Student: The target is the bacterial endoribonuclease YbeY: MSPRRSPAAQQPCVRVSTRKGPHAITPGRVRSMTTTMLLALGRADAELSVMLVDDATIRALNKQYRGIDKPTDVLSFPMLEGDFSGVQPELLGDVVISIPTATRQAAAGGKSLADEVTQLLAHGILHLVGHDHDTRTKERAMVAETQRLSASVQSPRPRKGVRGG

The starting nanobody, numbered sequentially along its chain, is: EVQLQESGGGLVQAGGSLRLSCAASGSGGIPYSMGWYRQAPGKQREVVAVIFMFGSTIYVDSVKGRFTISRDNAKNTVYLQMNSLKPEDTAVYYCNVRPLNRDYPEEWGKGTLVTVSS

A model of the two together, with the target as the first chain:
Amino acid sequence: MSPRRSPAAQQPCVRVSTRKGPHAITPGRVRSMTTTMLLALGRADAELSVMLVDDATIRALNKQYRGIDKPTDVLSFPMLEGDFSGVQPELLGDVVISIPTATRQAAAGGKSLADEVTQLLAHGILHLVGHDHDTRTKERAMVAETQRLSASVQSPRPRKGVRGG
Amino acid sequence: EVQLQESGGGLVQAGGSLRLSCAASGSGGIPYSMGWYRQAPGKQREVVAVIFMFGSTIYVDSVKGRFTISRDNAKNTVYLQMNSLKPEDTAVYYCNVRPLNRDYPEEWGKGTLVTVSS
């Protein structure tokens, strides 16, 4: 008789890997942060990858992707085109974070590395789901959602709403 | 310009296996995705499998569990291991590469024929 288990709540499929590591934050911690944010977005079905890299790696990607030959803190590569969206719509894309840049930004802002990575992850994920900030309205929505996702990592249970219900 | 060289097609009996490969060469930059599409006679071209630069994959439902896509980034080569082949897998298989830099167009191979006999 096979043991029966309770149906598990659906969990996002999050892959975290490194290039040119080790880095000061673990892939396991980043996977947990990312999973929490996807659940807060109602995307238990989602798949995405996060790559933790050094400055040289993200500089090469930034040059190829945006034409900018400088490091950056985060890049997102959304899955928005053609046949892919009809086959696996749950695959959101890839987020790439430079941990050295995040470390410097955390220090400059008086924040922990984990808090800075939380912000960068939230920003990257929102780009994957189609948020952007090319207008002031979309910019305000992006900022608000970034704050909400960051809060969910610090307090993963849904917060009690005070207004709007 | 990216140039694509496909190999590995042929005739195989149902239940058999084939491995397709496609090497990308030239100055197209980092491939964001590499993949395989197929076109059976009288049908539209459909996606079979795609692998992205960080390892995520997409498969059409009809090949899940039977086909495995992989890439060798050092060689800029994509592979499709096709197991448990069925007659309905008979098609011309095309390699596709999308560069990371969106200013460059995607590229297609010339196709390699896979025929699966009963």

Tutor: All structures and binding effects here are computed estimates, untested by experiment.

Student: What happens in the first trial, with p.Ile30Lys + p.Arg98Tyr in the binder?

Tutor: The variant scores below the starting design, which remains our reference, the best design so far. In that design, Ile30 in the binder's CDR1 loop rests against target Gln64, and Arg98 in CDR3 forms a salt bridge with target Glu81. Lysine puts a charge at a packing position, while tyrosine removes the charge needed for the bridge. Either could matter, but the variant has no reliable pose to inspect.

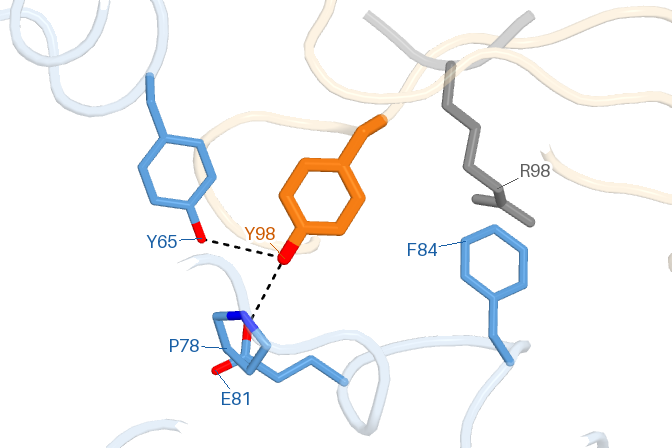
The p.Arg98Tyr replacement, with the old side chain gray, the new one orange, and target Tyr65, Pro78, Glu81 and Phe84 blue. Throughout, dashed lines are the polar contacts of just the one model drawn; the text follows the consensus of the predictions, so the two can differ.

Student: What about p.Leu100Ser + p.Asn101His?

Tutor: Computed binding goes down sharply. In the reference's CDR3, Leu100 nestles against target Gln64, Tyr65 and Phe77, whereas Asn101 only grazes Gln64. The variant cannot be placed with confidence. Small, polar serine probably covers those aromatic rings poorly, although the histidine may contribute to the loss.

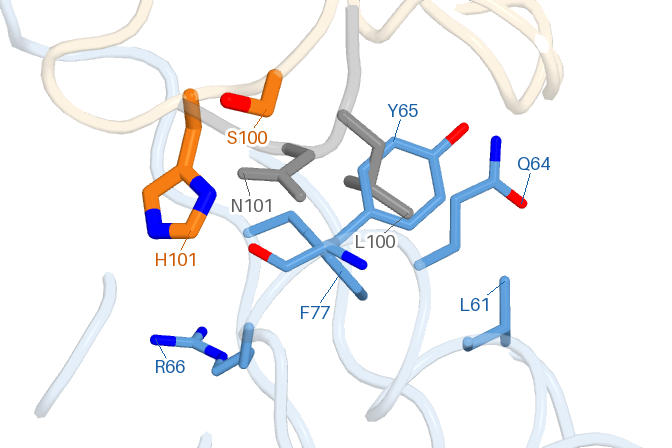
The p.Leu100Ser + p.Asn101His replacements beside target Leu61, Gln64, Tyr65, Arg66 and Phe77.

Student: How does p.Gly29Phe + p.Gly55Asn fare?

Tutor: It is predicted to improve binding, and both replacements enter the reference. Their own contacts do not explain why: binder position 29 in CDR1 just brushes target Gln64 before and after, and position 55 in CDR2 has no steady partner in either form. Elsewhere, hydrogen bonds appear from the binder's Gly28 backbone to target Gln64 and from binder Ser56 to target Arg15. Replacing flexible glycines may settle the loops and position these neighbors.

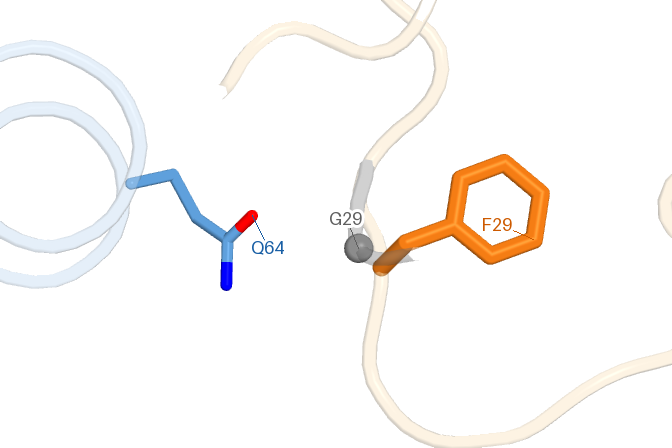
The p.Gly29Phe replacement near target Gln64.

Student: From there, what does p.Arg98Asn + p.Leu100Thr do?

Tutor: It is expected to hurt considerably. In the current reference, binder Arg98 forms a salt bridge with target Asp83 and lies against Phe84, while binder Leu100 meets target Leu61, Gln64, Tyr65 and Phe77. No dependable pose emerges for the variant. Asparagine lacks arginine's charge and reach, and threonine offers less nonpolar surface than leucine, so both CDR3 contacts plausibly suffer.

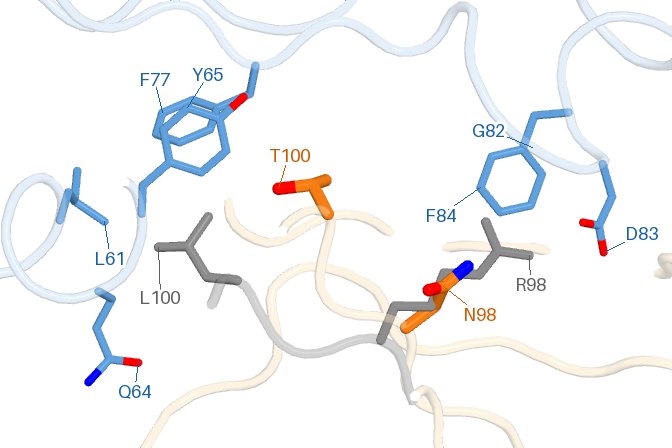
The p.Arg98Asn + p.Leu100Thr variant laid onto the reference pose, with target Leu61, Gln64, Tyr65, Phe77, Asp83 and Phe84.

Student: And p.Ser56Glu + p.Arg98Tyr?

Tutor: This scores far below the reference. Binder Ser56 in CDR2 hydrogen-bonds to target Arg15 and touches Leu91. Glutamate might seem a natural partner for that arginine, but it is longer than serine and would bring charge near the leucine. Tyrosine also gives up the salt bridge to target Asp83. The variant's placement is uncertain, and the two effects cannot be separated.

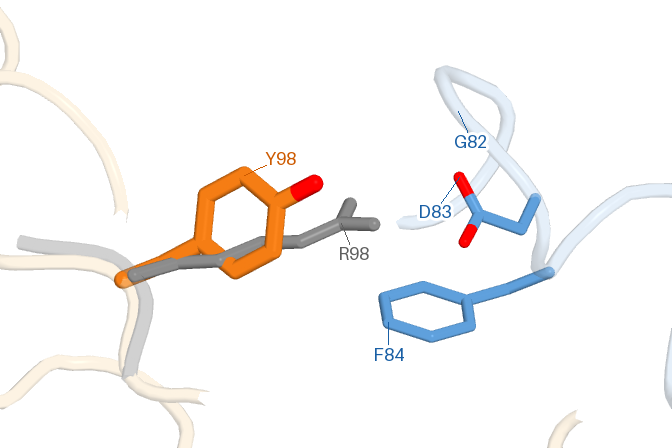
The p.Arg98Tyr replacement laid onto the reference pose, near target Gly82, Asp83 and Phe84.

Student: What comes of p.Phe52Trp + p.Tyr59Trp?

Tutor: The variant is expected to be a much weaker binder. In the reference's CDR2, Phe52 sits among target Met79, Phe84 and Leu91, and Tyr59 makes a backbone hydrogen bond to target Gln88. A backbone bond could in principle survive a new side chain, so crowding by the larger ring at position 52 is a reasonable guess, though there is no trustworthy pose to confirm it.

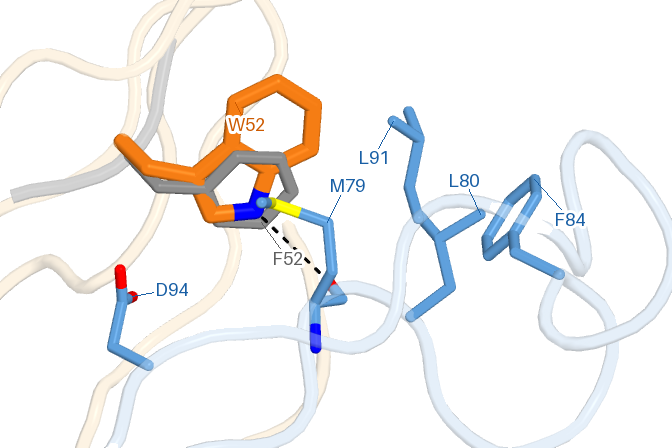
The p.Phe52Trp replacement among target Met79, Leu80, Phe84, Leu91 and Asp94.

Student: How about p.Met53Thr + p.Leu100Trp?

Tutor: Computed binding goes down. Binder position 53 in CDR2 trades packing against target Phe77 for packing and a hydrogen bond with Tyr65. Binder Trp100 keeps target Tyr65 and Phe77 and reaches Arg66, but gives up Leu61 and Gln64. Despite gains elsewhere, including a salt bridge from binder Arg102 to target Glu81, the hydrogen bonds from binder Gly28 and Ser56 disappear. The rearrangement seems to cost more than it returns.

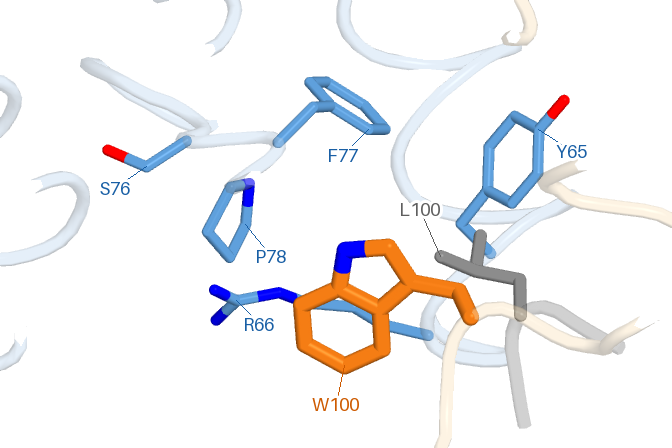
The p.Leu100Trp replacement, with the old binder laid onto the new pose, beside target Tyr65, Arg66 and Phe77.

Student: What is the prediction for p.Gly28Thr + p.Asn101Thr?

Tutor: The pair is predicted to impair binding severely. Binder Gly28 bonds through its backbone to target Gln64, whereas Thr28 finds no stable contact. Binder position 101 only skims Gln64 either way. Binder Tyr37 also loses a hydrogen bond to target Asp83, and binder Arg98 its packing against target Phe84. Glycine may permit a backbone shape that branched threonine resists, but this trial does not isolate it.

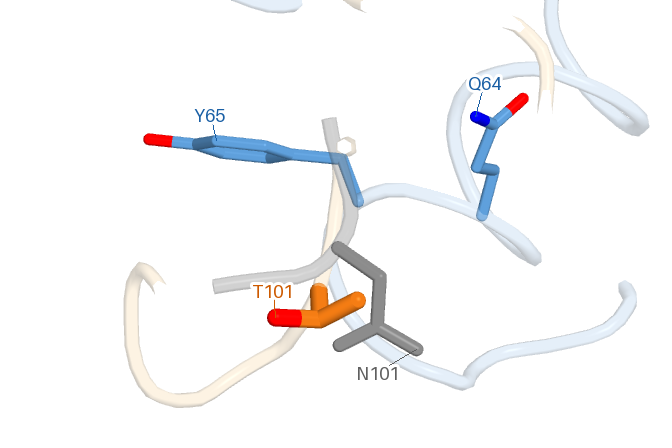
The p.Asn101Thr replacement near target Gln64 and Tyr65.

Student: Where does p.Ile58Lys + p.Arg102Asn land?

Tutor: It scores well below the reference, a large drop. Binder Ile58 in CDR2 lies against target Phe84, Val87, Gln88 and Leu91. Lysine retains only Leu91 and adds a salt bridge to target Glu90. In CDR3, position 102 moves from target Tyr65 to Glu81, and the hydrogen bonds from binder Gly28 and Ser56 are lost. A new salt bridge apparently cannot offset all this.

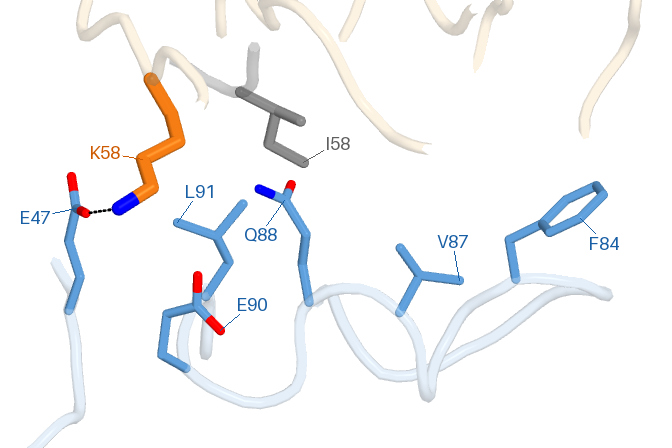
The p.Ile58Lys replacement with target Phe84, Val87, Gln88, Glu90 and Leu91.

Student: What about p.Tyr32Trp + p.Arg102Pro?

Tutor: Computed binding goes up, and this variant becomes the reference. Beforehand, binder Tyr32 in CDR1 makes only glancing contact with target Phe77, Pro78, Met79 and Asp94. Tryptophan settles against Met79 and Phe84, suggesting that its broader ring suits this hydrophobic patch. Binder Pro102 keeps arginine's contact with target Tyr65 and may stiffen CDR3. Either replacement, or both, could supply the gain.

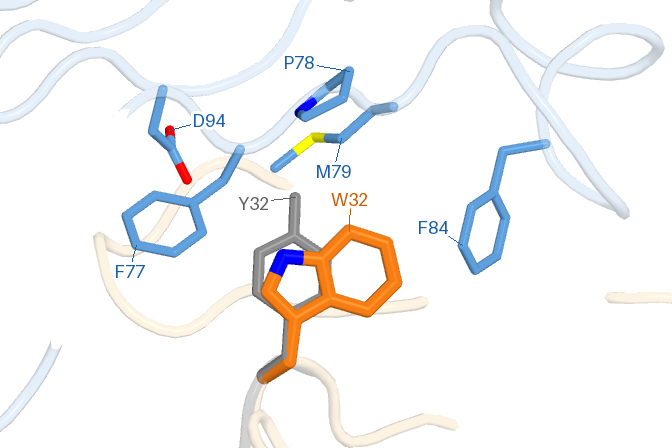
The p.Tyr32Trp replacement among target Phe77, Pro78, Met79, Phe84 and Asp94.

Student: How does p.Phe52Tyr + p.Arg98Thr compare with that?

Tutor: It is expected to be a far weaker binder. Tyrosine adds a hydroxyl where binder Phe52 meets target Met79, Phe84 and Leu91, and burying a polar group without a partner is costly. Threonine cannot reproduce binder Arg98's salt bridge to target Asp83. Both explanations are inferences, since the variant's pose is unresolved.

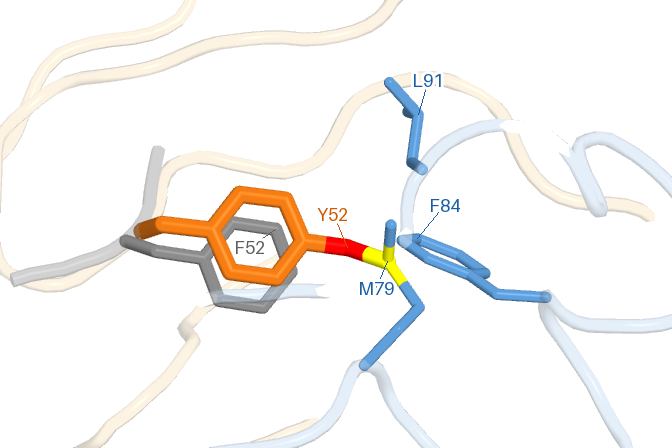
The p.Phe52Tyr replacement beside target Met79, Phe84 and Leu91.

Student: And p.Ile30Asn + p.Arg98Tyr?

Tutor: That is expected to hurt badly. The reference has binder Ile30 against target Gln64, and binder Arg98 engaging target Asp83 and Phe84. The new contacts cannot be read reliably, but polar asparagine may pack less well than isoleucine, and tyrosine offers the aspartate no opposite charge.

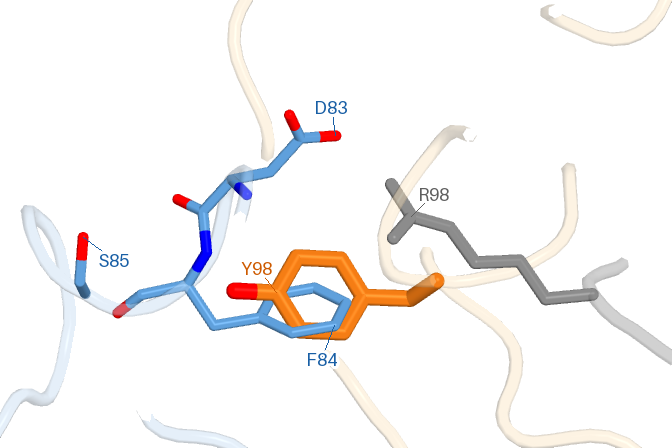
The p.Arg98Tyr replacement laid onto the reference pose, with target Asp83, Phe84 and Ser85.

Student: What happens with p.Trp32Ile + p.Arg98Tyr?

Tutor: Computed binding goes down steeply, and the pose shifts. Binder position 32 leaves target Met79 and Phe84 for Leu61 and Phe77. Binder Tyr98 touches target Met79, Gly82 and Phe84 and hydrogen-bonds to the backbone of Asp83 and Phe84, but the salt bridge is gone. Binder Ser33 and Val47 gain contacts while Phe52, Met53 and Phe54 lose some. The new interactions seem a poor exchange for the charge pair and CDR2 packing.

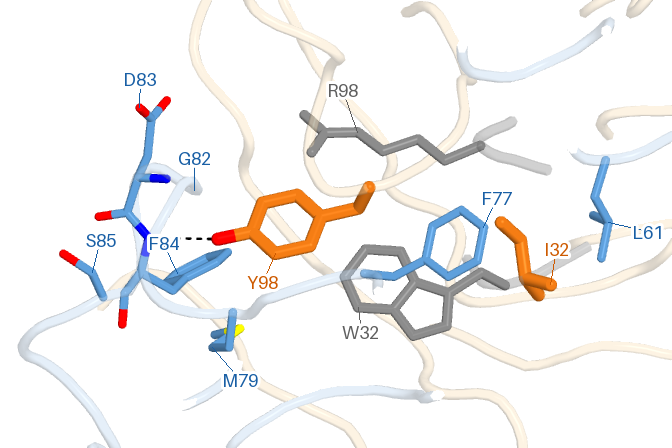
The p.Trp32Ile + p.Arg98Tyr replacements, with the old binder laid onto the new pose, near target Leu61, Phe77, Met79, Asp83 and Phe84.

Student: What does p.Trp32Pro + p.Ile58Lys do?

Tutor: It is predicted to impair binding greatly, and the nanobody adopts a different pose. Binder Pro32 meets target Tyr65 instead of Met79 and Phe84. Binder position 58 abandons target Phe84, Val87 and Gln88 for Leu91 and a salt bridge with Glu47. Both original side chains touch target Phe84, so losing them together may release that patch.

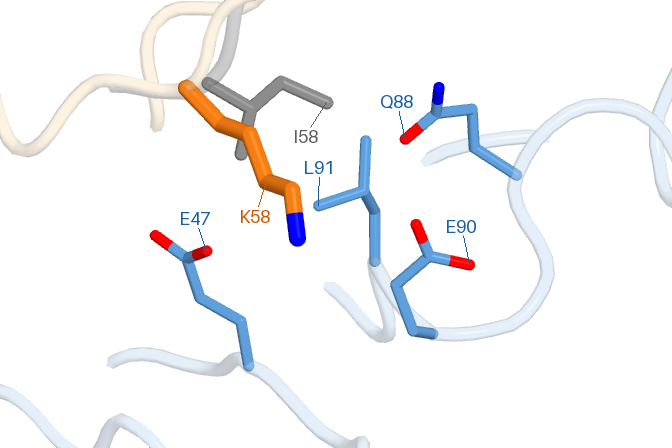
The p.Ile58Lys replacement, with the old binder laid onto the new pose, beside target Glu47, Gln88, Glu90 and Leu91.

Student: How does p.Arg98Pro + p.Leu100Pro turn out?

Tutor: It scores far below the reference, with no convincing pose. Proline has neither arginine's charge for target Asp83 nor leucine's reach toward target Leu61, Gln64, Tyr65 and Phe77. It also restricts the backbone and removes an amide hydrogen, which could distort this stretch of CDR3.

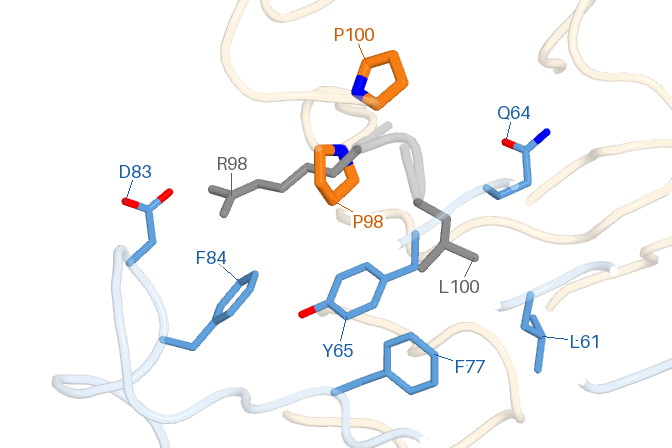
The p.Arg98Pro + p.Leu100Pro variant laid onto the reference pose, with target Leu61, Gln64, Tyr65, Phe77, Asp83 and Phe84.

Student: And p.Phe52Asp + p.Arg98Lys?

Tutor: A much weaker binder is expected, and its placement is unclear. Aspartate would bring a negative charge to the nonpolar patch of target Met79, Phe84 and Leu91. Lysine keeps a positive charge for target Asp83 but lacks arginine's flat guanidinium group. With such a drastic accompanying replacement, we cannot tell whether lysine alone would serve.

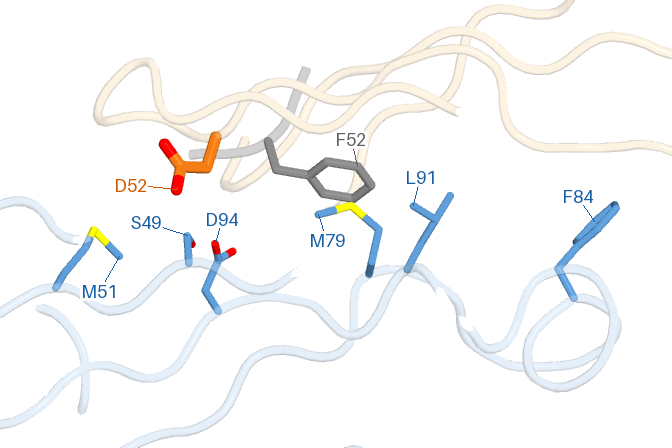
The p.Phe52Asp replacement among target Ser49, Met51, Met79, Phe84, Leu91 and Asp94.

Student: Which design is best overall?

Tutor: The one carrying p.Gly29Phe + p.Tyr32Trp + p.Gly55Asn + p.Arg102Pro. It scores far above the start, and its interface is predicted with moderate confidence. Its sequence is: EVQLQESGGGLVQAGGSLRLSCAASGSGFIPWSMGWYRQAPGKQREVVAVIFMFNSTIYVDSVKGRFTISRDNAKNTVYLQMNSLKPEDTAVYYCNVRPLNPDYPEEWGKGTLVTVSS

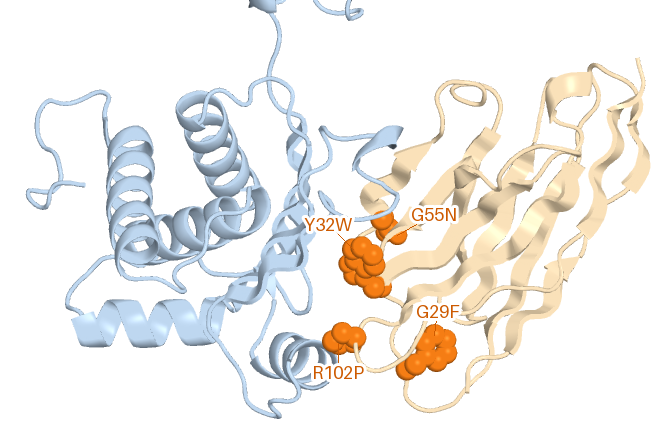
The final complex, with the target pale blue, the binder pale orange, and side chains that differ from the start as orange spheres.

Student: So what does this target want from a binder?

Tutor: The predictions favor hydrophobic cover around target Met79, Phe84 and Leu91, supplied by the binder's aromatic Trp32 and Phe52 and aliphatic Val50 and Ile58. They also favor long, positive Arg98 beside target Asp83, and medium-sized, nonpolar Leu100 against target Leu61, Tyr65 and Phe77. Binder Ile30, Met53 and Phe54 extend the packing, while Gly28, Tyr37 and Ser56 hydrogen-bond to target Gln64, Asp83 and Arg15, respectively. Binder Phe29, Asn55 and Pro102 may help through loop shape.

Because the replacements come in pairs, each position's preference is an inference. With that limit, the predictions argue against replacing the binder's Arg98 or Gly28, making Phe52 larger or more polar, shrinking Trp32, shrinking or enlarging Leu100, and trading Ile58's packing for a salt bridge.